# Reading a nanobody interface on a DUF1902 protein

The target is a DUF1902 domain-containing protein from Pseudonocardiaceae, and the sequence shown may be just one domain of it.

Target sequence: MNSTIAIMLQFDWGTGPFWVSVDGEIPYDCCPDEINEVVPLSDELIDAVAEWDERMQRTYNDDVPQDSGIQDPEEEARWKDEGRELARRLKAEVGADVRVEYAPLGGAVEIIEG

The binder is a nanobody (VHH) of 125 residues.

Starting sequence: QVQLQESGGGLVQAGGSLRLSCAASGRLSDKTVMGWFRKAPGKEREFVAAIKLRNGKTYYADSVKGRFAFSRDNAKNTVYLQMNSLKPEDTAVYYCVAVEITTSDSGGVTVSKYWGQGTQVTVSS

The predicted pose of the binder on its target:
Amino acid sequence: MNSTIAIMLQFDWGTGPFWVSVDGEIPYDCCPDEINEVVPLSDELIDAVAEWDERMQRTYNDDVPQDSGIQDPEEEARWKDEGRELARRLKAEVGADVRVEYAPLGGAVEIIEG
Amino acid sequence: QVQLQESGGGLVQAGGSLRLSCAASGRLSDKTVMGWFRKAPGKEREFVAAIKLRNGKTYYADSVKGRFAFSRDNAKNTVYLQMNSLKPEDTAVYYCVAVEITTSDSGGVTVSKYWGQGTQVTVSS
Repeated sequence: MNSTIAIMLQFDWGTGPFWVSVDGEIPYDCCPDEINEVVPLSDELIDAVAEWDERMQRTYNDDVPQDSGIQDPEEEARWKDEGRELARRLKAEVGADVRVEYAPLGGAVEIIEG
Repeated sequence: QVQLQESGGGLVQAGGSLRLSCAASGRLSDKTVMGWFRKAPGKEREFVAAIKLRNGKTYYADSVKGRFAFSRDNAKNTVYLQMNSLKPEDTAVYYCVAVEITTSDSGGVTVSKYWGQGTQVTVSS
């Protein structure tokens, strides 16, 4: 039985942005320096995802964790849109054999079809 | 090829503990992700836990989070699932799995997935 790989671009605190699952069943996160072991991605895409993830990661509020996040709603919306575009670029690079998803912060998972 | 052998299942009272072991024969790269799944009669197979061999990071299904702990023996080719505060709904056959991902010269991606034979865990009320 051939297994399939899905990659979900998802922000979560203290994790890598690339969430890998096998047959939809075995989830784990990958940092930018790990993802080429799973699928070959261009350095340009990996760097763009890393910068996107870091932009939100650095908003973590050590004193009041529930206040973490991008505070300007327009900036947050742009950041979410950038993540969606990065997921489209990811799909273009991995091709038809790898399922790609985007999980916008606070929203439902989106299937990225190319 | 990799062969996986589970052990440590059995009968236990609710609230009790069991420790499952999964020993691998053959070589596992540090790119391997190992996991536990369970299958109860009349239910779909469900994910329980995973561990990345590269860095030891663990992942759990919500139903077991805080009760189960996945670990690796540094000296052996073996991983463990410590199951605490067991409930009757944890009754199932538990399977160990190892997943290795290979990228071809043309950029294609292939998944190799190896299953153990399973070990029965029965939790009586």

Numbering runs sequentially along each chain, with no antibody scheme. The target's site includes strand residues I5, W19, V22, Y28 and D29, loop residues D23, E25, I26 and P40, and helical residues E34, E37 and V38. Every structure and binding outcome here is computed, not measured.

Each mutant is compared with the parent sequence, meaning the best design so far. Mutations always refer to the binder.

## CDR2 and the neighbouring loops

Is the effect of Y59M+G107Q on affinity positive, negative, or null? Prediction: strongly negative. In the parent, Y59 of CDR2 lies against target W19 and Y28 and hydrogen-bonds to D29, backbone included, while G107 of CDR3 only grazes target P40. Methionine lacks tyrosine's ring and hydroxyl, a plausible cause, but the mutant has no reliable pose to inspect.

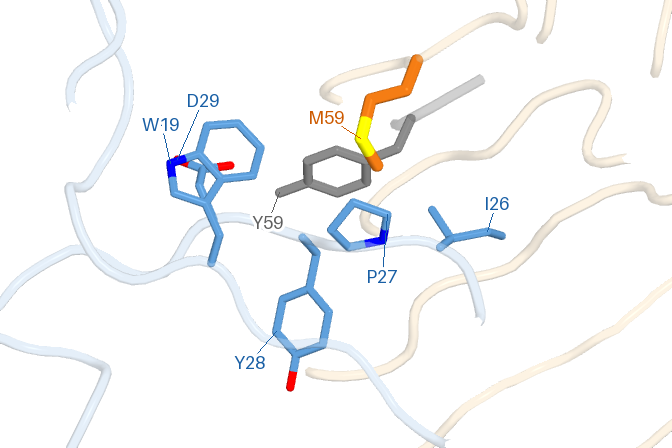
Y59M beside target W19, Y28 and D29, with the old side chain gray, the new one orange and target residues blue. Dashes in these pictures mark polar contacts in a single prediction; the text counts only contacts that most of the models share.

Could V33L+Y59H boost binding? Prediction: no, it likely reduces binding sharply, and the model finds no convincing pose. Histidine keeps a ring at 59 but may be too short to reproduce tyrosine's contacts. Leucine could also crowd target Y28, where V33 of CDR1 rests.

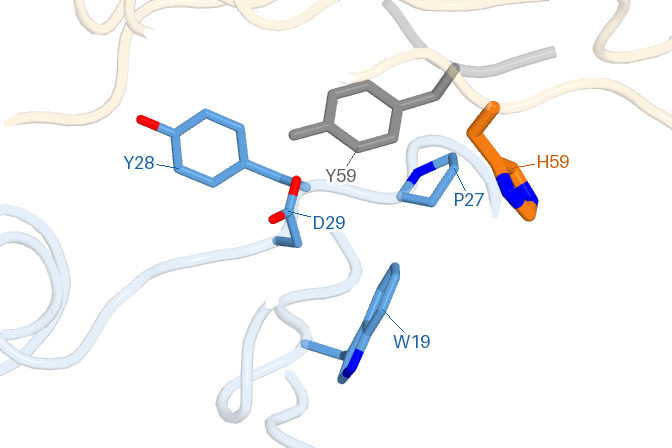
Y59H beside target W19, Y28 and D29.

What is the net effect of Y59S+I101F? Prediction: a large loss in binding, with the binder's placement uncertain. Serine offers a hydroxyl without the ring that holds it out toward the target. In CDR3, phenylalanine may be too bulky for the place I101 occupies against target I5 and V38.

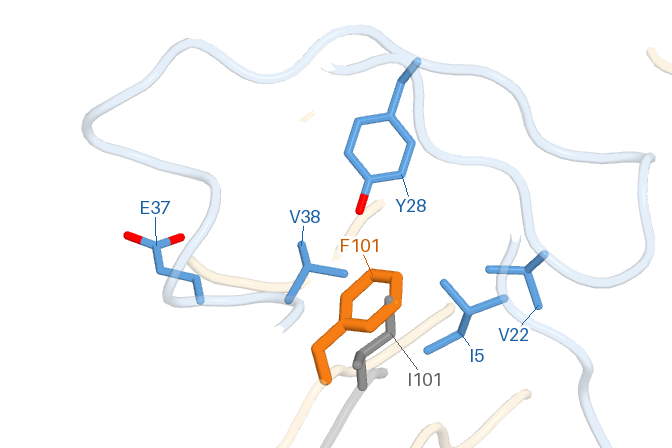
I101F among target I5, V22 and V38.

## CDR3 and the acidic helix

Does V99I+T103V sacrifice binding strength? Prediction: no, strength improves. Both mutations lie in CDR3. Residue 99 shifts from target V22 to I26, while residue 103 keeps target P40 and adds E37 and V38. Replacing threonine's hydroxyl with a methyl plausibly suits this largely nonpolar spot, although binder V109 loosens from target I5. This mutant becomes the parent sequence.

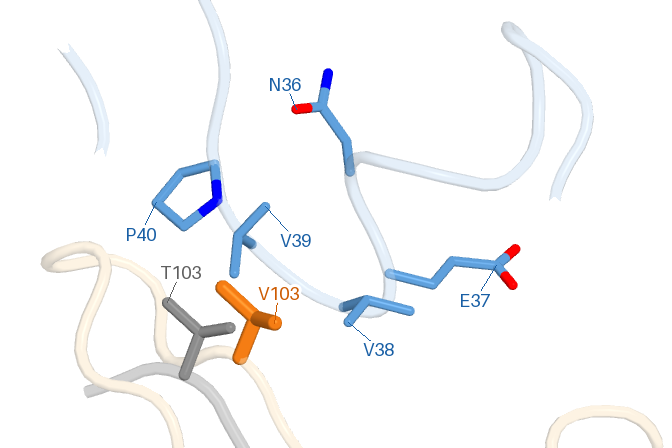
T103V beside target E37, V38 and P40.

Would K31T+I99V+V109I impair recognition of the target? Prediction: no, recognition stays about steady. Residue 31 of CDR1 still leans on target E37, and residue 99 returns from target I26 to V22. In CDR3, I109 settles against target I5, V39 and P40, which valine only brushes. Gains and losses may cancel, and the parent stays.

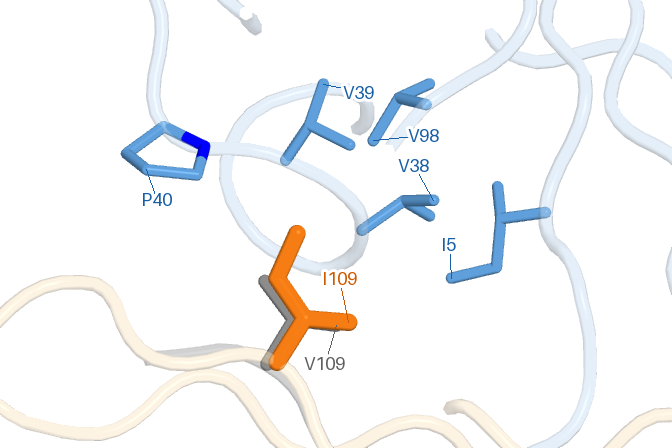
V109I beside target I5, V39 and P40.

Is the effect of K31R+K57R+K113L positive, negative, or null? Prediction: negative. R31 still meets target E37. In CDR2, R57 keeps the salt bridge to target D29 and adds a hydrogen bond to the G14 backbone. At the end of CDR3, however, leucine gives up the salt bridge from K113 to target D23 and makes little contact in return, which is the likeliest cost.

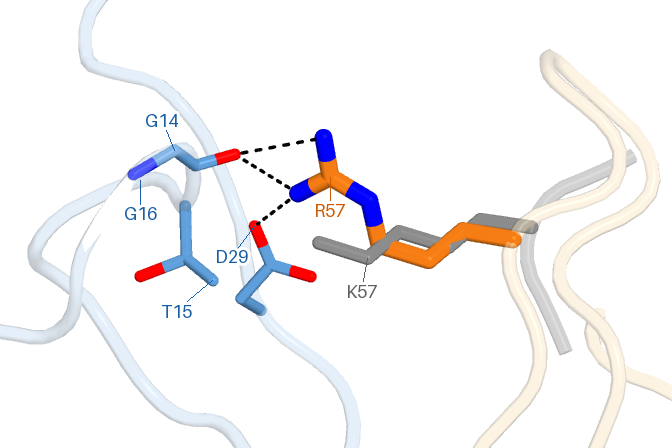
K57R near target G14 and D29.

Could K57H+V103L strengthen binding? Prediction: no, it likely weakens binding. H57 trades the salt bridge with target D29 for a hydrogen bond, as suits a mostly uncharged side chain. L103 keeps target E37 but loses V38 and P40. Either loss could matter, and binder V109 regaining target I5 does not make up the difference.

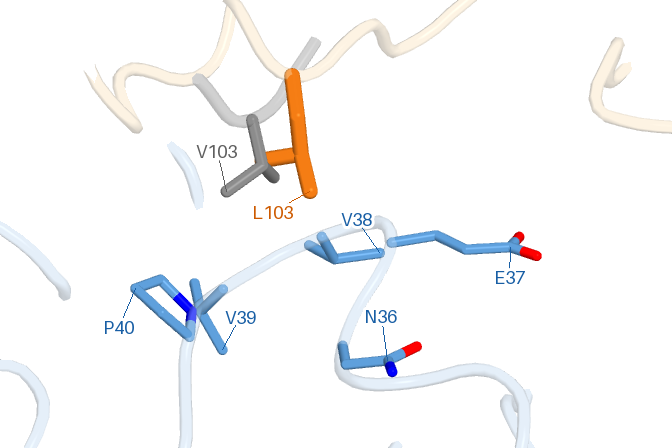
V103L beside target E37, V38 and P40.

What is the net effect of K31T+N55D+V109M? Prediction: a gain in binding. Long, flexible M109 reaches target I5, V39, P40 and V98, and T31 adds target V38 to E37. Binder V33 gains target I26, and binder I101 and V111 gain target V22, though framework F47 loses target P27.

Better nonpolar packing is a reasonable explanation, but no single mutation can claim it. D55 in CDR2 replaces a residue with no lasting contact and puts a negative charge near target E34, which by itself looks unfavorable. All three mutations pass into the new parent sequence.

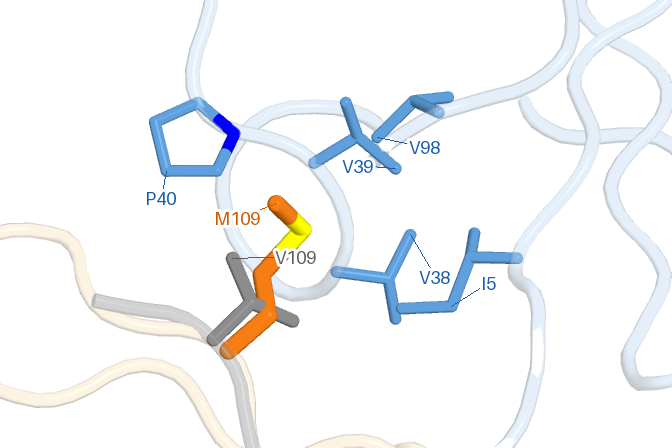
V109M among target I5, V39, P40 and V98.

## CDR1 and CDR2 beside the target's acids

Does D55Y+Y59G sacrifice binding strength? Prediction: yes, a great deal, and no dependable pose remains. Tyrosine at 55 removes the like charge near target E34 but adds bulk. Glycine at 59 removes the whole side chain that meets target W19, Y28 and D29, probably the more serious change.

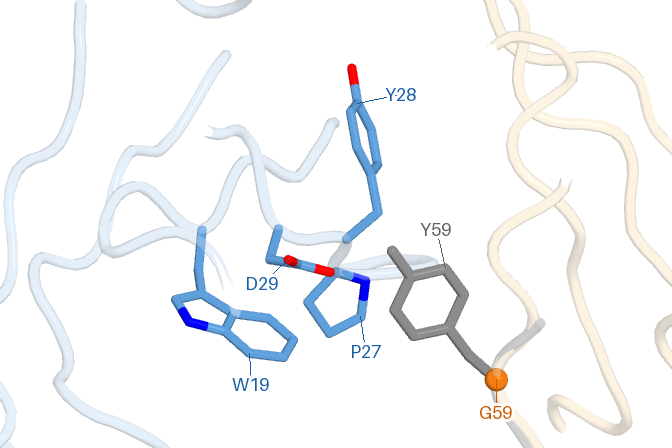
Y59G near target W19, Y28 and D29, with the mutant laid onto the parent's pose.

Would K57R+Y59L+M109D impair recognition? Prediction: yes, severely, leaving the binding mode unresolved. Arginine retains the charge that pairs with target D29, but leucine cannot supply the side-chain hydrogen bonding of Y59. Aspartate also brings a charge to the nonpolar patch around target I5 and V39, so there is more than one suspect.

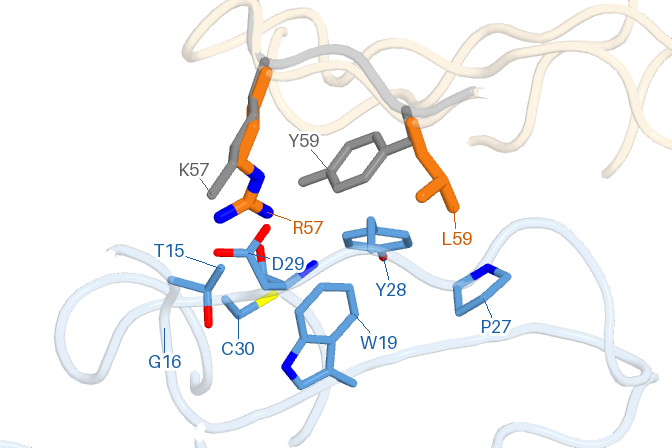
K57R and Y59L near target W19, Y28 and D29, with the mutant overlaid on the parent's pose.

Is the effect of D30S+I99V+D105A positive, negative, or null? Prediction: essentially null. Binder positions 30 in CDR1 and 105 in CDR3 make no sustained contact before or after. V99 keeps target V22 and lets go of I26, while binder T31 loses target E37. These contacts seem dispensable here, and the parent is retained.

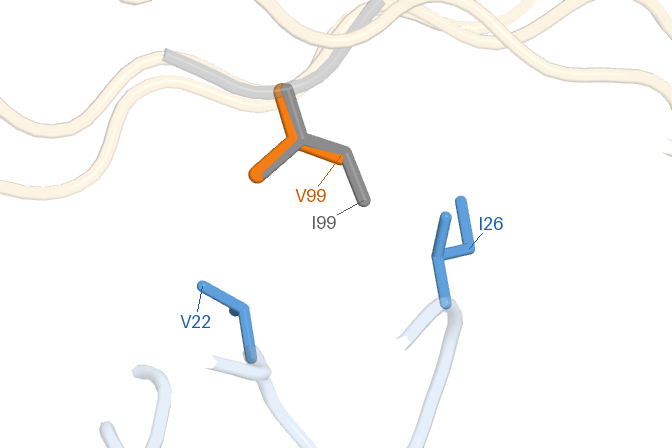
I99V beside target V22 and I26.

Could T31D+V111L boost binding? Prediction: no, it likely reduces binding greatly, and the complex cannot be placed with confidence. T31 touches target E37 and V38, so aspartate would face another acid. V111 of CDR3 fits against target S3, I5 and V22, where leucine may be too long. Repulsion, crowding or both could be responsible.

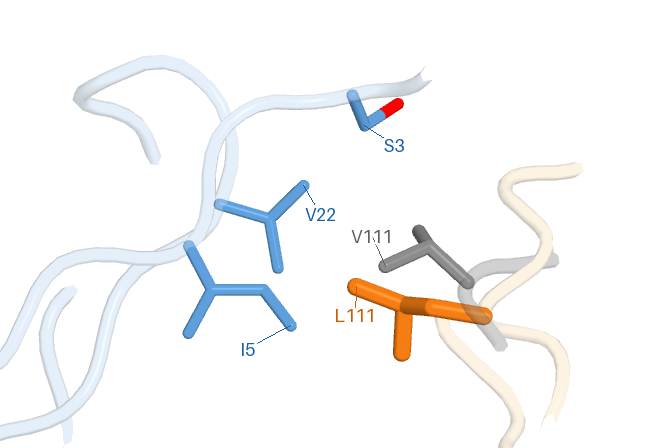
V111L near target S3, I5 and V22, with the mutant laid onto the parent's pose.

What is the net effect of R54G+Y59V? Prediction: a large loss in binding, with no trustworthy pose. R54 of CDR2 forms salt bridges with target D33, E34 and E37, none of which glycine can make. Valine at 59 also forfeits the ring and hydroxyl, so the value of R54 cannot be read separately.

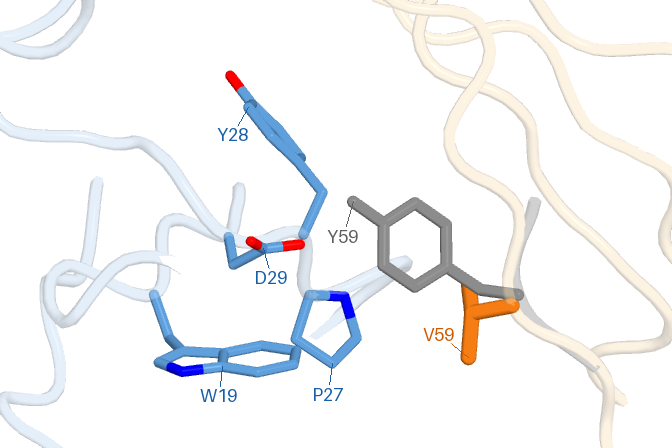
Y59V near target W19, Y28 and D29, with the mutant superposed on the parent's pose.

## The nonpolar surface from I26 to P40

Does I99V+M109V sacrifice binding strength? Prediction: yes, strength falls. V99 loses target I26, and V109 merely skims the patch methionine covers, missing target V98. Binder T31, V33 and I101 lose target V38, I26 and V22 respectively, though binder F47 regains target P27. Since I99V appears in earlier mutants that hold level, shortening residue 109 is the more likely cause.

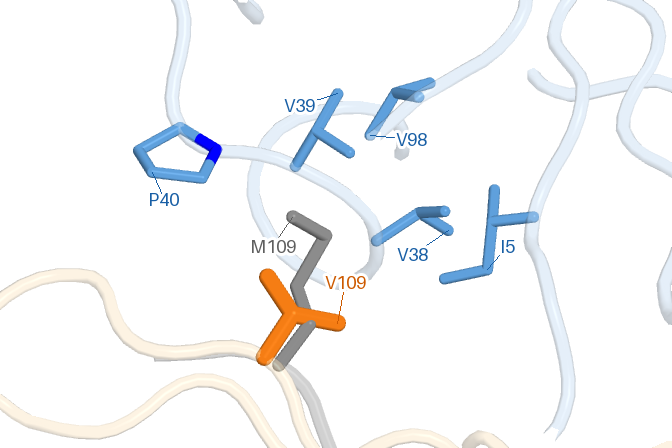
M109V among target I5, V39, P40 and V98.

Would D55L+I99R impair recognition? Prediction: yes, drastically, and the pose becomes uncertain. Leucine removes the charge near target E34, but arginine brings a long, charged side chain to where I99 meets target V22 and I26. Even on an acidic target, burying a positive charge among nonpolar groups is probably costly.

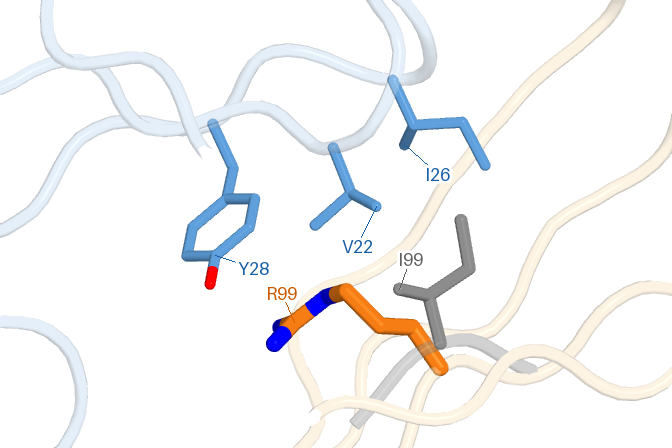
I99R near target V22 and I26, with the mutant laid onto the parent's pose.

Is the effect of V97L+I101L positive, negative, or null? Prediction: about null. At the base of CDR3, L97 presses against target E25 and I26, whereas valine hardly reaches I26. Binder F47 loses target I26, perhaps offsetting that gain. L101 keeps isoleucine's contacts with target I5, V22 and V38. The parent is unchanged.

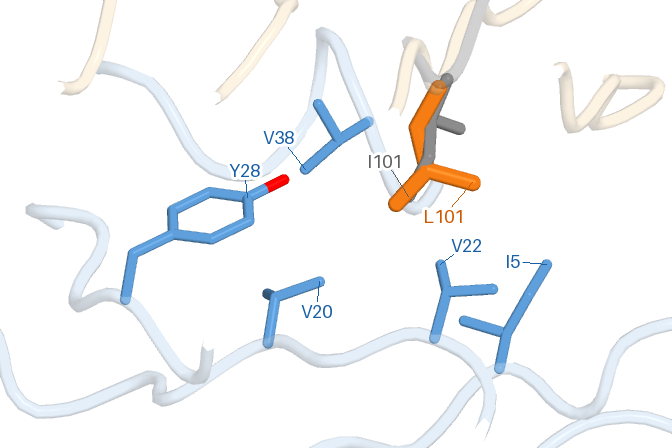
I101L among target I5, V22 and V38.

Could T31I+D55S+I101L improve binding? Prediction: no, it likely reduces binding steeply, with no credible pose. Because I101L is tolerated alongside V97L, suspicion shifts to isoleucine beside target E37 and V38, or serine near target E34. The parent's contacts do not explain so large a drop.

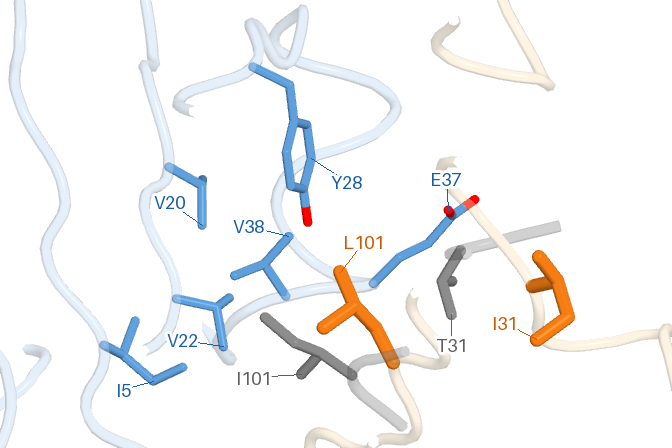
I101L and T31I near target I5, V22, E37 and V38.

What is the net effect of A50G+V97L? Prediction: a gain in binding. L97 again meets target E25 and I26, while residue 50 of CDR2 only grazes target I26 as either alanine or glycine. Binder T31 loses target E37, and binder R54 loses its bridge to target D33. Glycine may give the leucine room, but V97L with I101L only holds level, so the credit belongs to the pair. This mutant becomes the parent sequence.

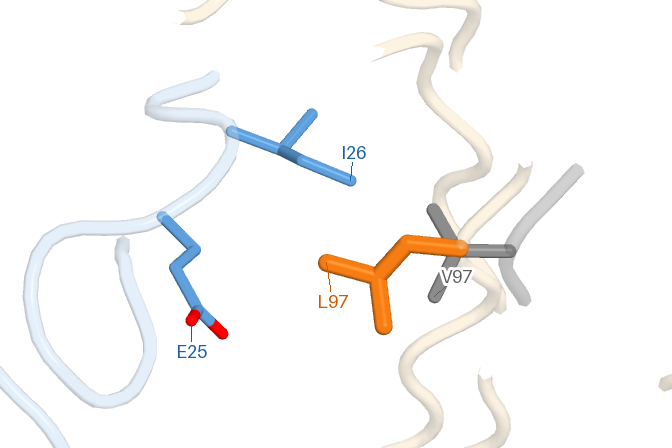
V97L beside target E25 and I26.

Does M34W+V103M sacrifice binding strength? Prediction: yes, strength declines. Binder residue 34 in CDR1 has only glancing contact with target I26 before and after, although tryptophan could strain the nanobody's own core. M103 keeps target E37 and P40 but exchanges V38 for V39, and binder T31 loses target V38 too. As with leucine, a longer side chain at 103 may fit poorly against the helix.

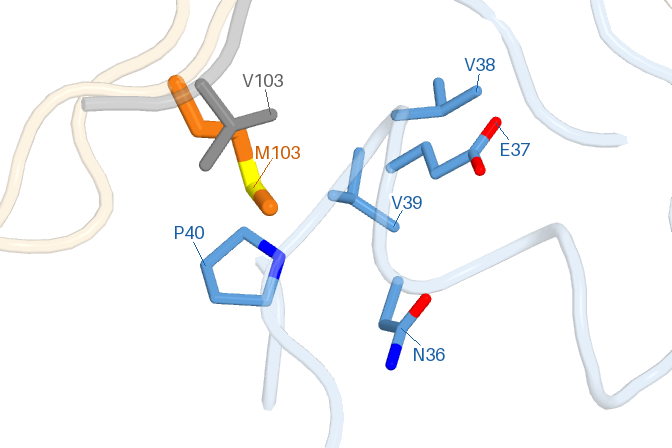
V103M beside target E37, V38, V39 and P40.

## What this target wants

The best design overall carries K31T+A50G+N55D+V97L+V99I+T103V+V109M. It is predicted to bind far better than the starting sequence, with a confidently modelled interface.

Final sequence: QVQLQESGGGLVQAGGSLRLSCAASGRLSDTTVMGWFRKAPGKEREFVAGIKLRDGKTYYADSVKGRFAFSRDNAKNTVYLQMNSLKPEDTAVYYCLAIEITVSDSGGMTVSKYWGQGTQVTVSS

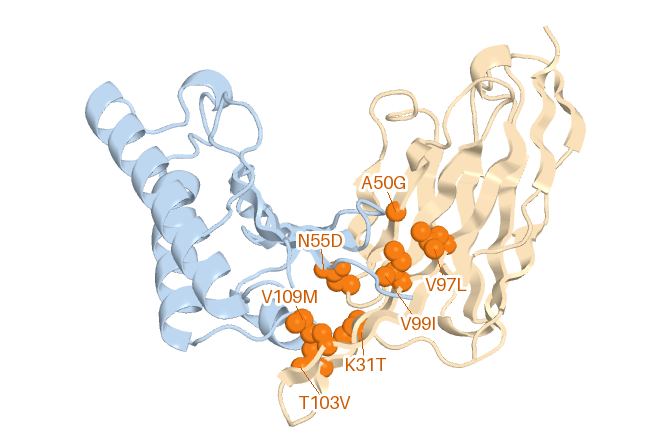
The final complex, with the target pale blue, the binder pale orange and side chains that differ from the start shown as orange spheres.

The predictions favor keeping tyrosine at binder position 59, with its ring against target W19 and Y28 and its hydrogen bonding to D29. Every mutant that replaces it fares far worse, though each also carries another mutation. Around it, they favor positive side chains facing the target's acids: binder K52 at target E34, R54 at E34 and E37, K57 at D29 and, farther away, K113 at D23 and E25.

On the nonpolar surface, the predictions favor hydrophobic side chains sized to each spot. Binder 109 suits a long methionine reaching target V98, while 103 suits a compact valine against target V38 and P40. Isoleucine or valine serves at 99, isoleucine or leucine at 101, and valine at 111. Binder L97, favored together with G50, joins V33 and framework F37 and F47 around target I26. The favored designs also keep T31 and D55, although the contacts do not explain any benefit from that aspartate.

The predictions argue against charges at binder 99 or 109, an acid at 31, the loss of salt-bridging side chains, and extra bulk at 101, 103 or 111. Because these mutations are all tried in combination, each warning is an inference.